# Antibody edits against an Hpt domain-containing protein

The target is an Hpt domain-containing protein from Hyphomicrobiales.

Target sequence: MASAAVLEIEDHMNPHAVQPQASGRPVDLVHLSRFTLGDDKLQREVLQLFRVQANLFLERLESAGDVTKWHEAAHTIKGSARGIGAWSVAKAAEGAEQLNGPASQRAAEALDALRSAVCDATKYIDRLLAEH

The starting antibody Fv: VH: EVQLQQSGVELVRAGSSVKMSCKASGYDFTLFAMNWVKQRPGQGLEWIGYNYPKKGEIAYNEKFKGKTTLTVDKSSSTAYMQLRSLTSEDSAVYFCARDRRIILIPFLGYWGQGTTLTVSS VL: DIQMTQIPSSLSASLGDRVSISCRASQDTDDPANWYQQKPDGTIKLLIYFAEVLRSGVPSRFSGSGSGTDYSLTISNLEQEDIATYFCQQEDDSPWTFGGGTKLEIK

Modelled complex:
């Protein structure tokens, strides 16, 4: 079962966590195909999972009451995005993660950037899933 | 292929203890938590706890703390659950279940076939 | 502990029918619920996690929805192989708890 093993690599231990500058697409399809070992059913599951997980943790980031909750939510979005090749989401999440929590002067700007990136990725994913 | 093979049927006397096993194959045993779940006839499923070998982390449902001991043997890729001071309430099917982690968050994605325990008076 | 209440406890339906199973948490859950299938031979499989994400290999006639306290599993176009007991589960707060199960039979 090679495809499940690939998805189970932790972010900091992933030897394939290279962030190439992909095309303008919200999800790097070459990376995603490599990540899922070409398994179309697994690819669909991973895309559905990212859509649900990214939105959930974006909501948690928006409602974070302290630095710890802020960092946990941003970190989770960043790791998930890197896993599927959503590089713009990963970059926006890293930007949020670097702040000292929801009281940071730039928190609203970081949230807007991340929300926009997640929205773009989600719309793209919805289109990909509809093609089958 | 991830495979969890559990030990066979147990018939034991009340007051004694039993230790059942769950042998894992097809993955790196140390990287995933092994969970245990109890199923009594007509009462559904109860989560008992897990053992995460990589970190040596063990967690118990408070209901089963004191009744159960979860251990692992990394060299044989085997998880164990010991139940002590057995009563008829412990008669059940016991499952091991490994988390399935996709994009950081784990779920109980792989299940053993279950071990039936019958406690006689 | 978060208690998960499933309705109905048993269900009888015809081949081709659409059925839905309800699961209610005793308090709001931040992490969405999961669904498991237990076949008559006792084997258990994860079907759906995060309330709506279908595990690869699960037929598309299965779907899930819900958030907070109310979750549902829907099976469209029932087939003979869907004879099973279905359990919801929360992993929002320890101890992780399951619903009482719904036994599905095909008449």
């Amino acid at each position: 079962m090679a495809s499940a093993a690939v998805l189970e690599i932790e972010d900091h231990m992933n030897p394939h966590a290279v962030q190439p500058q992909a095309s303008g697409r919200p999800v790097d399809l070459v990376h995603l195909s490599r990540f899922t070992l070409g398994d179309d059913k697994l690819q669909r599951e991973v895309l559905q999972l990212f859509r649900v997980q990214a939105n959930l943790f974006l909501e948690r980031l928006e409602s974070a009451g302290d630095v710890t909750k802020w960092h946990e939510a941003a970190h989770t979005i960043k790791g998930s995005a890197r896993g599927i090749g959503a590089w713009s989401v990963a970059k926006a999440a890293e930007g949020a993660e670097q702040l000292n929590g929801p009281a940071s002067q730039r928190a609203a700007e970081a949230l807007d950037a991340l929300r926009s990136a997640v929205c773009d990725a989600t719309k793209y994913i919805d289109r990909l899933l509809a093609e089958h | 292929e991830v495979q969890l093979q559990q030990s066979g049927v147990e018939l034991v006397r009340a007051g004694s203890s039993v230790k059942m096993s769950c042998k894992a194959s097809g993955y790196d045993f140390t990287l995933f938590a092994m969970n245990w779940v109890k199923q009594r006839p007509g009462q559904g499923l109860e989560w008992i706890g897990y053992n995460y070998p990589k970190k040596g982390e063990i967690a118990y449902n408070e209901k089963f703390k004191g009744k159960t001991t979860l251990t692992v043997d990394k060299s044989s890729s085997t998880a164990y659950m010991q139940l002590r001071s057995l009563t008829s309430e412990d008669s059940a099917v016991y499952f091991c279940a490994r988390d399935r982690r996709i994009i950081l968050i784990p779920f109980l994605g792989y299940w053993g076939q279950g071990t039936t325990l019958t406690v006689s008076s | 502990d978060i208690q998960m209440t499933q309705i109905p406890s048993s269900l009888s339906a015809s081949l081709g029918d659409r059925v839905s199973i309800s699961c209610r948490a005793s308090q709001d859950t931040d992490d969405p619920a999961n669904w498991y299938q237990q076949k008559p031979d006792g084997t258990i499989k994860l079907l759906i996690y995060f309330a709506e994400v279908l595990r690869s290999g699960v037929p598309s006639r299965f779907s899930g929805s819900g958030s907070g306290t109310d979750y549902s599993l829907t099976i469209s176009n029932l087939e003979q192989e869907d004879i099973a007991t279905y359990f919801c589960q929360q992993e929002d707060d320890s101890p992780w708890t399951f619903g009482g199960g719904t036994k599905l039979e095909i008449k």

The site is a helical surface where hydrophobic L49, V52 and F57 lie among polar E45, Q53 and R60, with E8 on an N-terminal loop. Numbering runs sequentially along each chain. Antibody residues carry HC (heavy chain) or LC (light chain), and unprefixed residues are the target's. All structures and binding outcomes here are computed, not measured.

## HC I105→T + LC R55→G

Upon these edits, the complex is predicted to form far less readily. HC I105, in CDR-H3, originally rests against Q53 and F57, while LC R55, in CDR-L2, grazes E45. The candidate has no reliable pose. Lost hydrophobic surface or a more flexible CDR-L2 could be responsible.

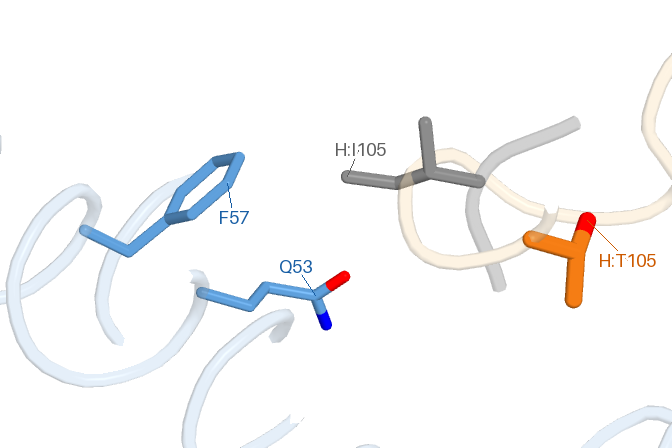
HC I105→T overlaid on the earlier pose near Q53 and F57, with the old side chain gray, the new one orange and target residues blue. Only one of the repeated predictions is pictured each time, with dashes for its possible hydrogen bonds; the description keeps to bonds found in a majority of the models.

## HC L104→F + HC I105→D + LC V53→K

With these edits present, predicted binding is greatly diminished. Beforehand, HC L104 meets T76 and G79, and LC V53 in CDR-L2 covers Q48, L49 and V52. No dependable pose emerges. Putting charges at two packing positions is plausibly costly, though no edit is isolated.

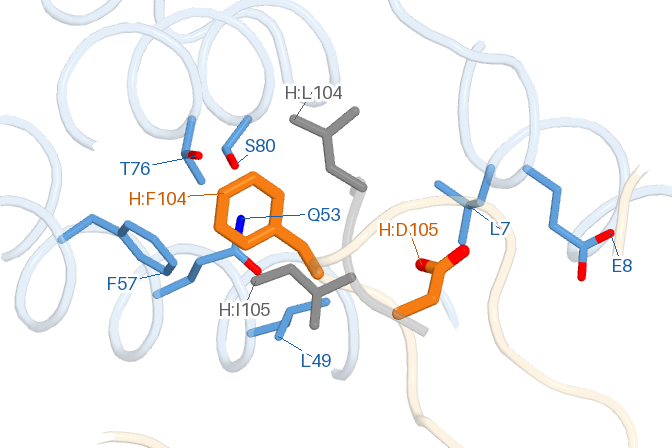
HC L104→F + HC I105→D overlaid on the earlier pose near L49, Q53, F57 and T76.

## LC L54→F

Under LC L54→F, modelled affinity moves sharply downward. This CDR-L2 leucine only brushes E45 and Q48, and the candidate cannot be placed reliably. Such marginal contacts do not explain the loss, though the ring might distort the loop.

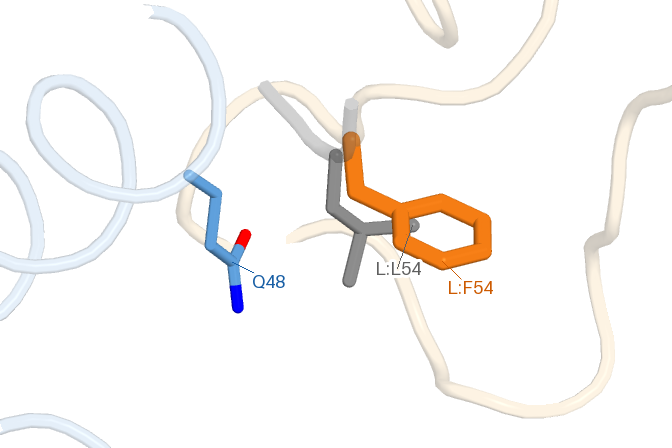
LC L54→F beside Q48.

## LC V53→L

The predicted grip of the LC V53→L candidate loosens greatly, leaving no trustworthy pose. Valine fits against Q48, L49 and V52. Leucine is also hydrophobic but reaches farther, which suggests that shape matters here.

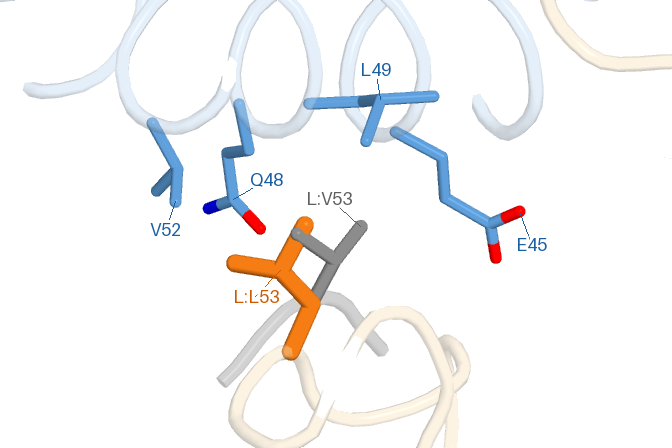
LC V53→L among E45, Q48, L49 and V52.

## LC Y49→W

Upon LC Y49→W, the modelled complex forms far less readily, and its arrangement is uncertain. This framework tyrosine lies against E45 and L49 and hydrogen-bonds to E45. Tryptophan is larger and lacks the hydroxyl, so it probably cannot do both jobs.

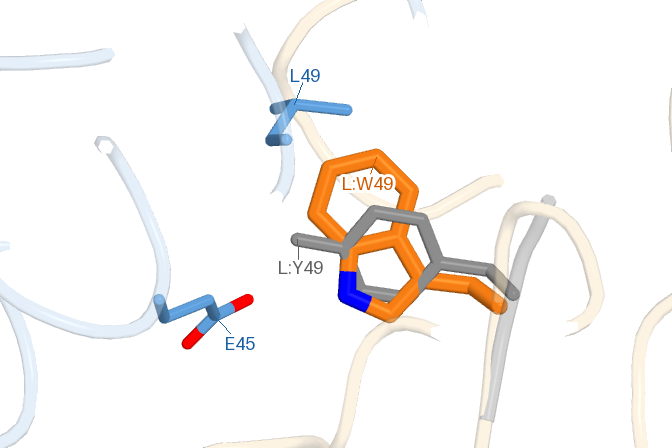
LC Y49→W overlaid on the earlier pose beside E45 and L49.

## HC R100→K

In the presence of HC R100→K, computed binding appears diminished. The CDR-H3 arginine forms a salt bridge with E45, while the lysine candidate has no well-defined pose. Charge is retained, so arginine's reach or broader hydrogen bonding may matter.

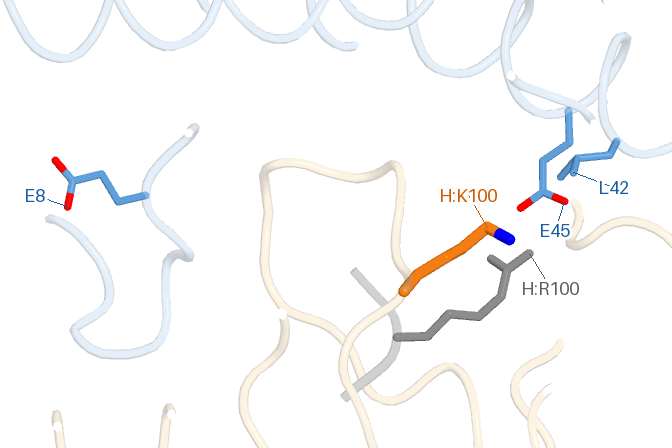
HC R100→K with E8, L42 and E45.

## HC Y110→A

Under HC Y110→A, predicted affinity moves upward. The tyrosine, at the end of CDR-H3, skims A4 and E8, and alanine makes no lasting contact. The pose shifts, bringing HC I103 against F35, F50 and I84. The salt bridges from HC R100 to E45 and LC D31 to R60 disappear, as does LC V53's contact with Q48.

Removing the ring seems to permit hydrophobic burial that outweighs these losses. This becomes the best design so far, and the edit carries forward.

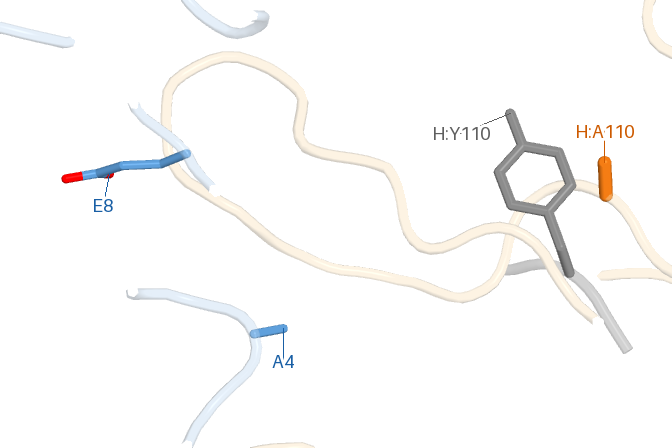
HC Y110→A near A4 and E8.

## HC F32→H + HC I103→L

This candidate's modelled grip tightens. In CDR-H1, HC F32 has no stable contact in the shifted pose, whereas histidine hydrogen-bonds to E8. HC L103 trades S80 for V46, keeping F35, L49, F50, G83, I84 and the backbone hydrogen bond to Q53. Either the new polar contact or leucine's fit could help, and both edits carry forward.

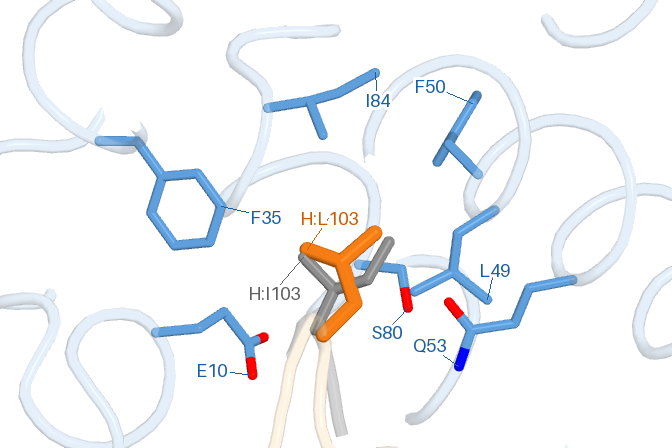
HC I103→L among F35, L49, F50, Q53, S80 and I84.

## HC R101→P + HC L103→F

Upon these edits, the complex is expected to form much less readily than with the best design so far. The pose is different: HC P101 lies against V46 and L49, whereas arginine meets E8. HC F103 loses leucine's contacts with L49 and F50 and the backbone bond to Q53. Proline may reshape CDR-H3, or the ring may fit the pocket poorly.

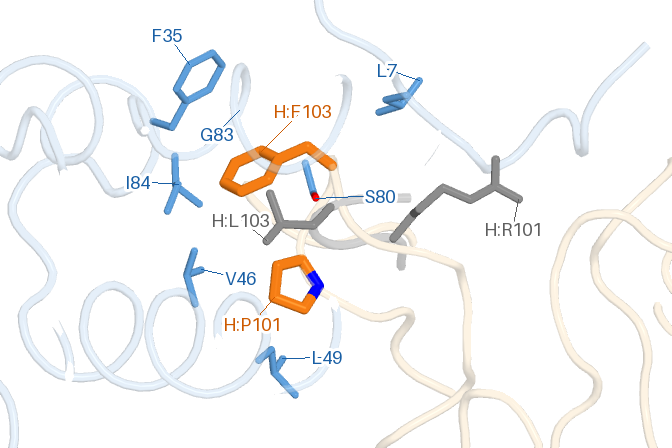
HC R101→P + HC L103→F near L7, F35, V46, L49 and I84.

## HC R100→V + LC P32→F + LC D92→I

With these edits, predicted binding is diminished. HC R100, by now salt-bridged to E8, gives way to a valine touching L7. LC P32 in CDR-L1 and LC D92 in CDR-L3 graze L56 and A2 respectively, and their replacements hold no contact.

The pose shifts: HC L31 reaches E8 and LC D30 forms a salt bridge with R60, but LC V53 leaves V52. The gains apparently fail to offset the losses.

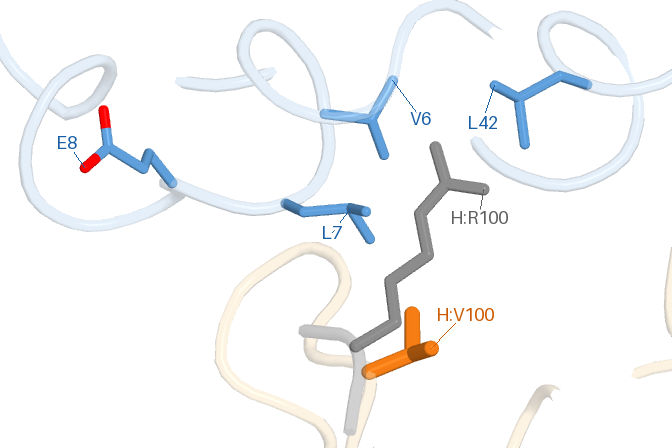
HC R100→V near V6, L7, E8 and L42.

## HC L31→R + HC Y50→L + LC R55→M

Under these edits, computed affinity falls steeply, and no reliable pose remains. HC L31 in CDR-H1 only brushes V6, but HC Y50 in CDR-H2 rests on A5 and hydrogen-bonds to its backbone, and LC R55 now forms a salt bridge with E45. Leucine and methionine cannot supply those polar bonds, a likely cost.

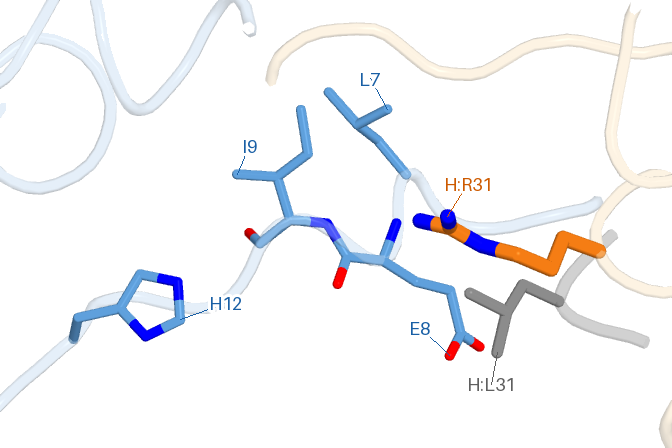
HC L31→R near L7, E8, I9 and H12.

## HC A33→I + LC V53→M

The predicted grip of this candidate loosens. In CDR-H1, HC I33 reaches V6, where alanine has no stable contact. LC M53 keeps L49 but exchanges V52 for E45 and Q48. As with leucine, a longer side chain may suit this spot poorly, although the heavy-chain edit could contribute.

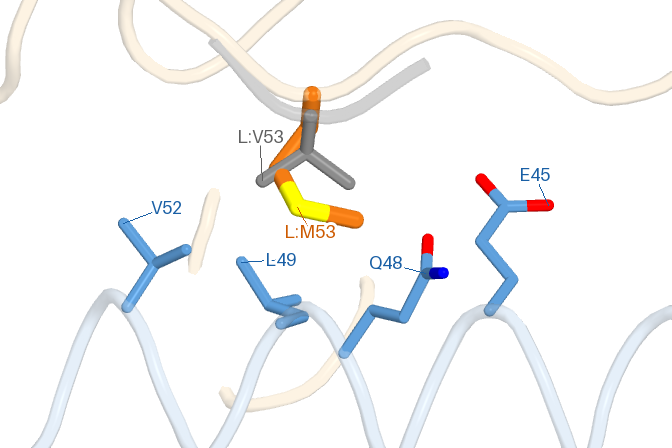
LC V53→M among E45, Q48, L49 and V52.

## LC R55→I + LC S56→G

Upon these edits, the modelled complex forms far less readily. Isoleucine merely grazes E45, losing arginine's salt bridge. Glycine keeps the backbone bond to E45 but lacks serine's side-chain hydrogen bond and K41 contact. The pose shifts and LC V53 leaves V52. CDR-L2 seems to need polar partners for E45.

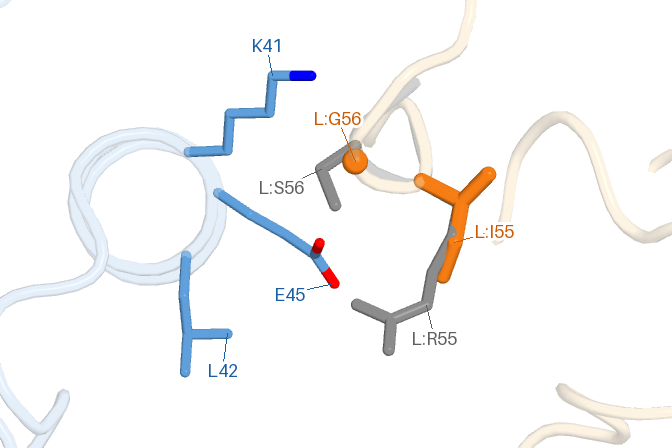
LC R55→I + LC S56→G beside K41, L42 and E45.

## HC P106→K

In the presence of HC P106→K, predicted binding appears essentially unaffected. Neither residue at this CDR-H3 position holds a target contact, which may explain the tolerance, although the pose shifts and HC L103 loses F35. The edit is not kept.

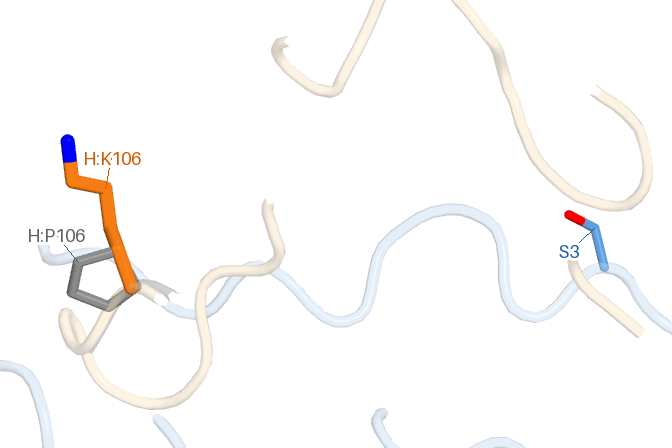
HC P106→K near S3.

## HC R101→Y + LC F50→H

Under these edits, modelled affinity moves far downward. Beforehand, HC R101 lies against E8, and LC F50 in CDR-L2 spans L49, V52, Q53 and L56. The candidate lacks a credible pose. Smaller, more polar histidine probably covers that largely hydrophobic patch less well, but the tyrosine may share responsibility.

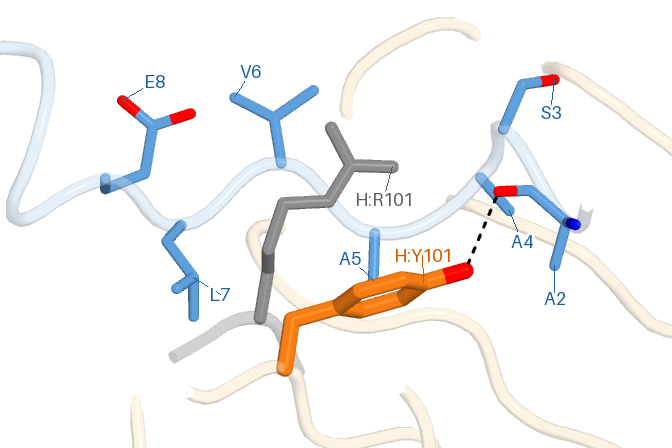
HC R101→Y beside the target stretch from A2 to E8.

## HC I102→L + HC L104→G + HC I105→V

This candidate's predicted grip tightens. HC L102 adds V46 to isoleucine's contact with L49. HC L104 has no persistent contact by this stage, nor does glycine. HC V105 keeps L49 but gives up Q53. The pose shifts, and LC R55 stops packing against E45 while retaining its salt bridge. Better packing or a freer CDR-H3 may explain the gain, and all three edits are kept.

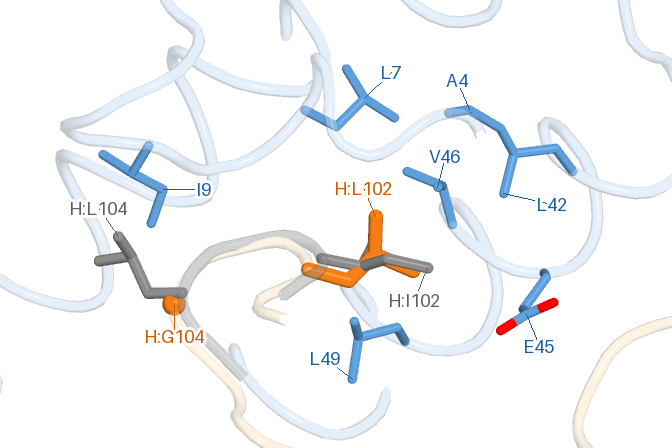
HC I102→L + HC L104→G near L42, E45, V46 and L49.

## What the target wants from a binder

The best design overall combines HC F32→H + HC I102→L + HC I103→L + HC L104→G + HC I105→V + HC Y110→A with the original light chain. It is predicted to bind far better than the start, with a confidently modelled interface.

Final sequence: VH: EVQLQQSGVELVRAGSSVKMSCKASGYDFTLHAMNWVKQRPGQGLEWIGYNYPKKGEIAYNEKFKGKTTLTVDKSSSTAYMQLRSLTSEDSAVYFCARDRRLLGVPFLGAWGQGTTLTVSS VL: DIQMTQIPSSLSASLGDRVSISCRASQDTDDPANWYQQKPDGTIKLLIYFAEVLRSGVPSRFSGSGSGTDYSLTISNLEQEDIATYFCQQEDDSPWTFGGGTKLEIK

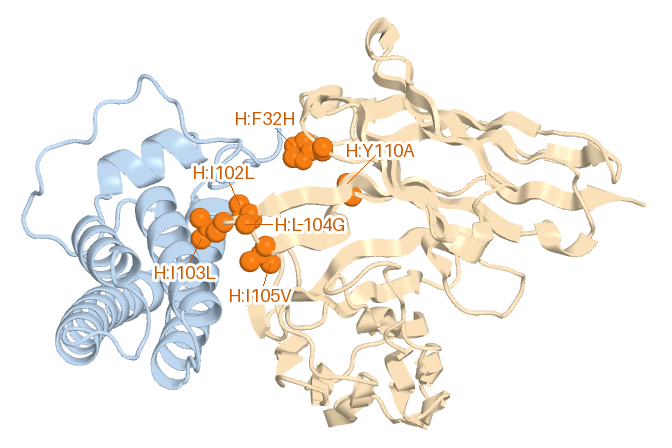
The final complex, with the target pale blue, the binder pale orange and side chains that differ from the start as orange spheres.

The predictions favor aliphatic CDR-H3 side chains around L49. HC L103 sits among V46, L49, F50, S80, G83 and I84, with its backbone bonded to Q53, supported by HC L102 and HC V105. A small residue at HC 110 appears to allow this seating, and it is the only gain traced to a single edit.

On the light chain, they favor aromatic LC F50 and compact LC V53 over L49 and V52, with LC E52 also touching V52. Polar LC Y49, LC R55 and LC S56 hold E45. At the edges, backbone hydrogen bonds link HC R101 to E8 and LC D30 to R60.

The predictions argue against enlarging LC Y49, LC V53 or LC L54, and against replacing HC R100. Evidence from combined edits also discourages polar residues at HC 105 or LC 50, a ring at HC 103, and losing arginine at HC 101 or LC 55.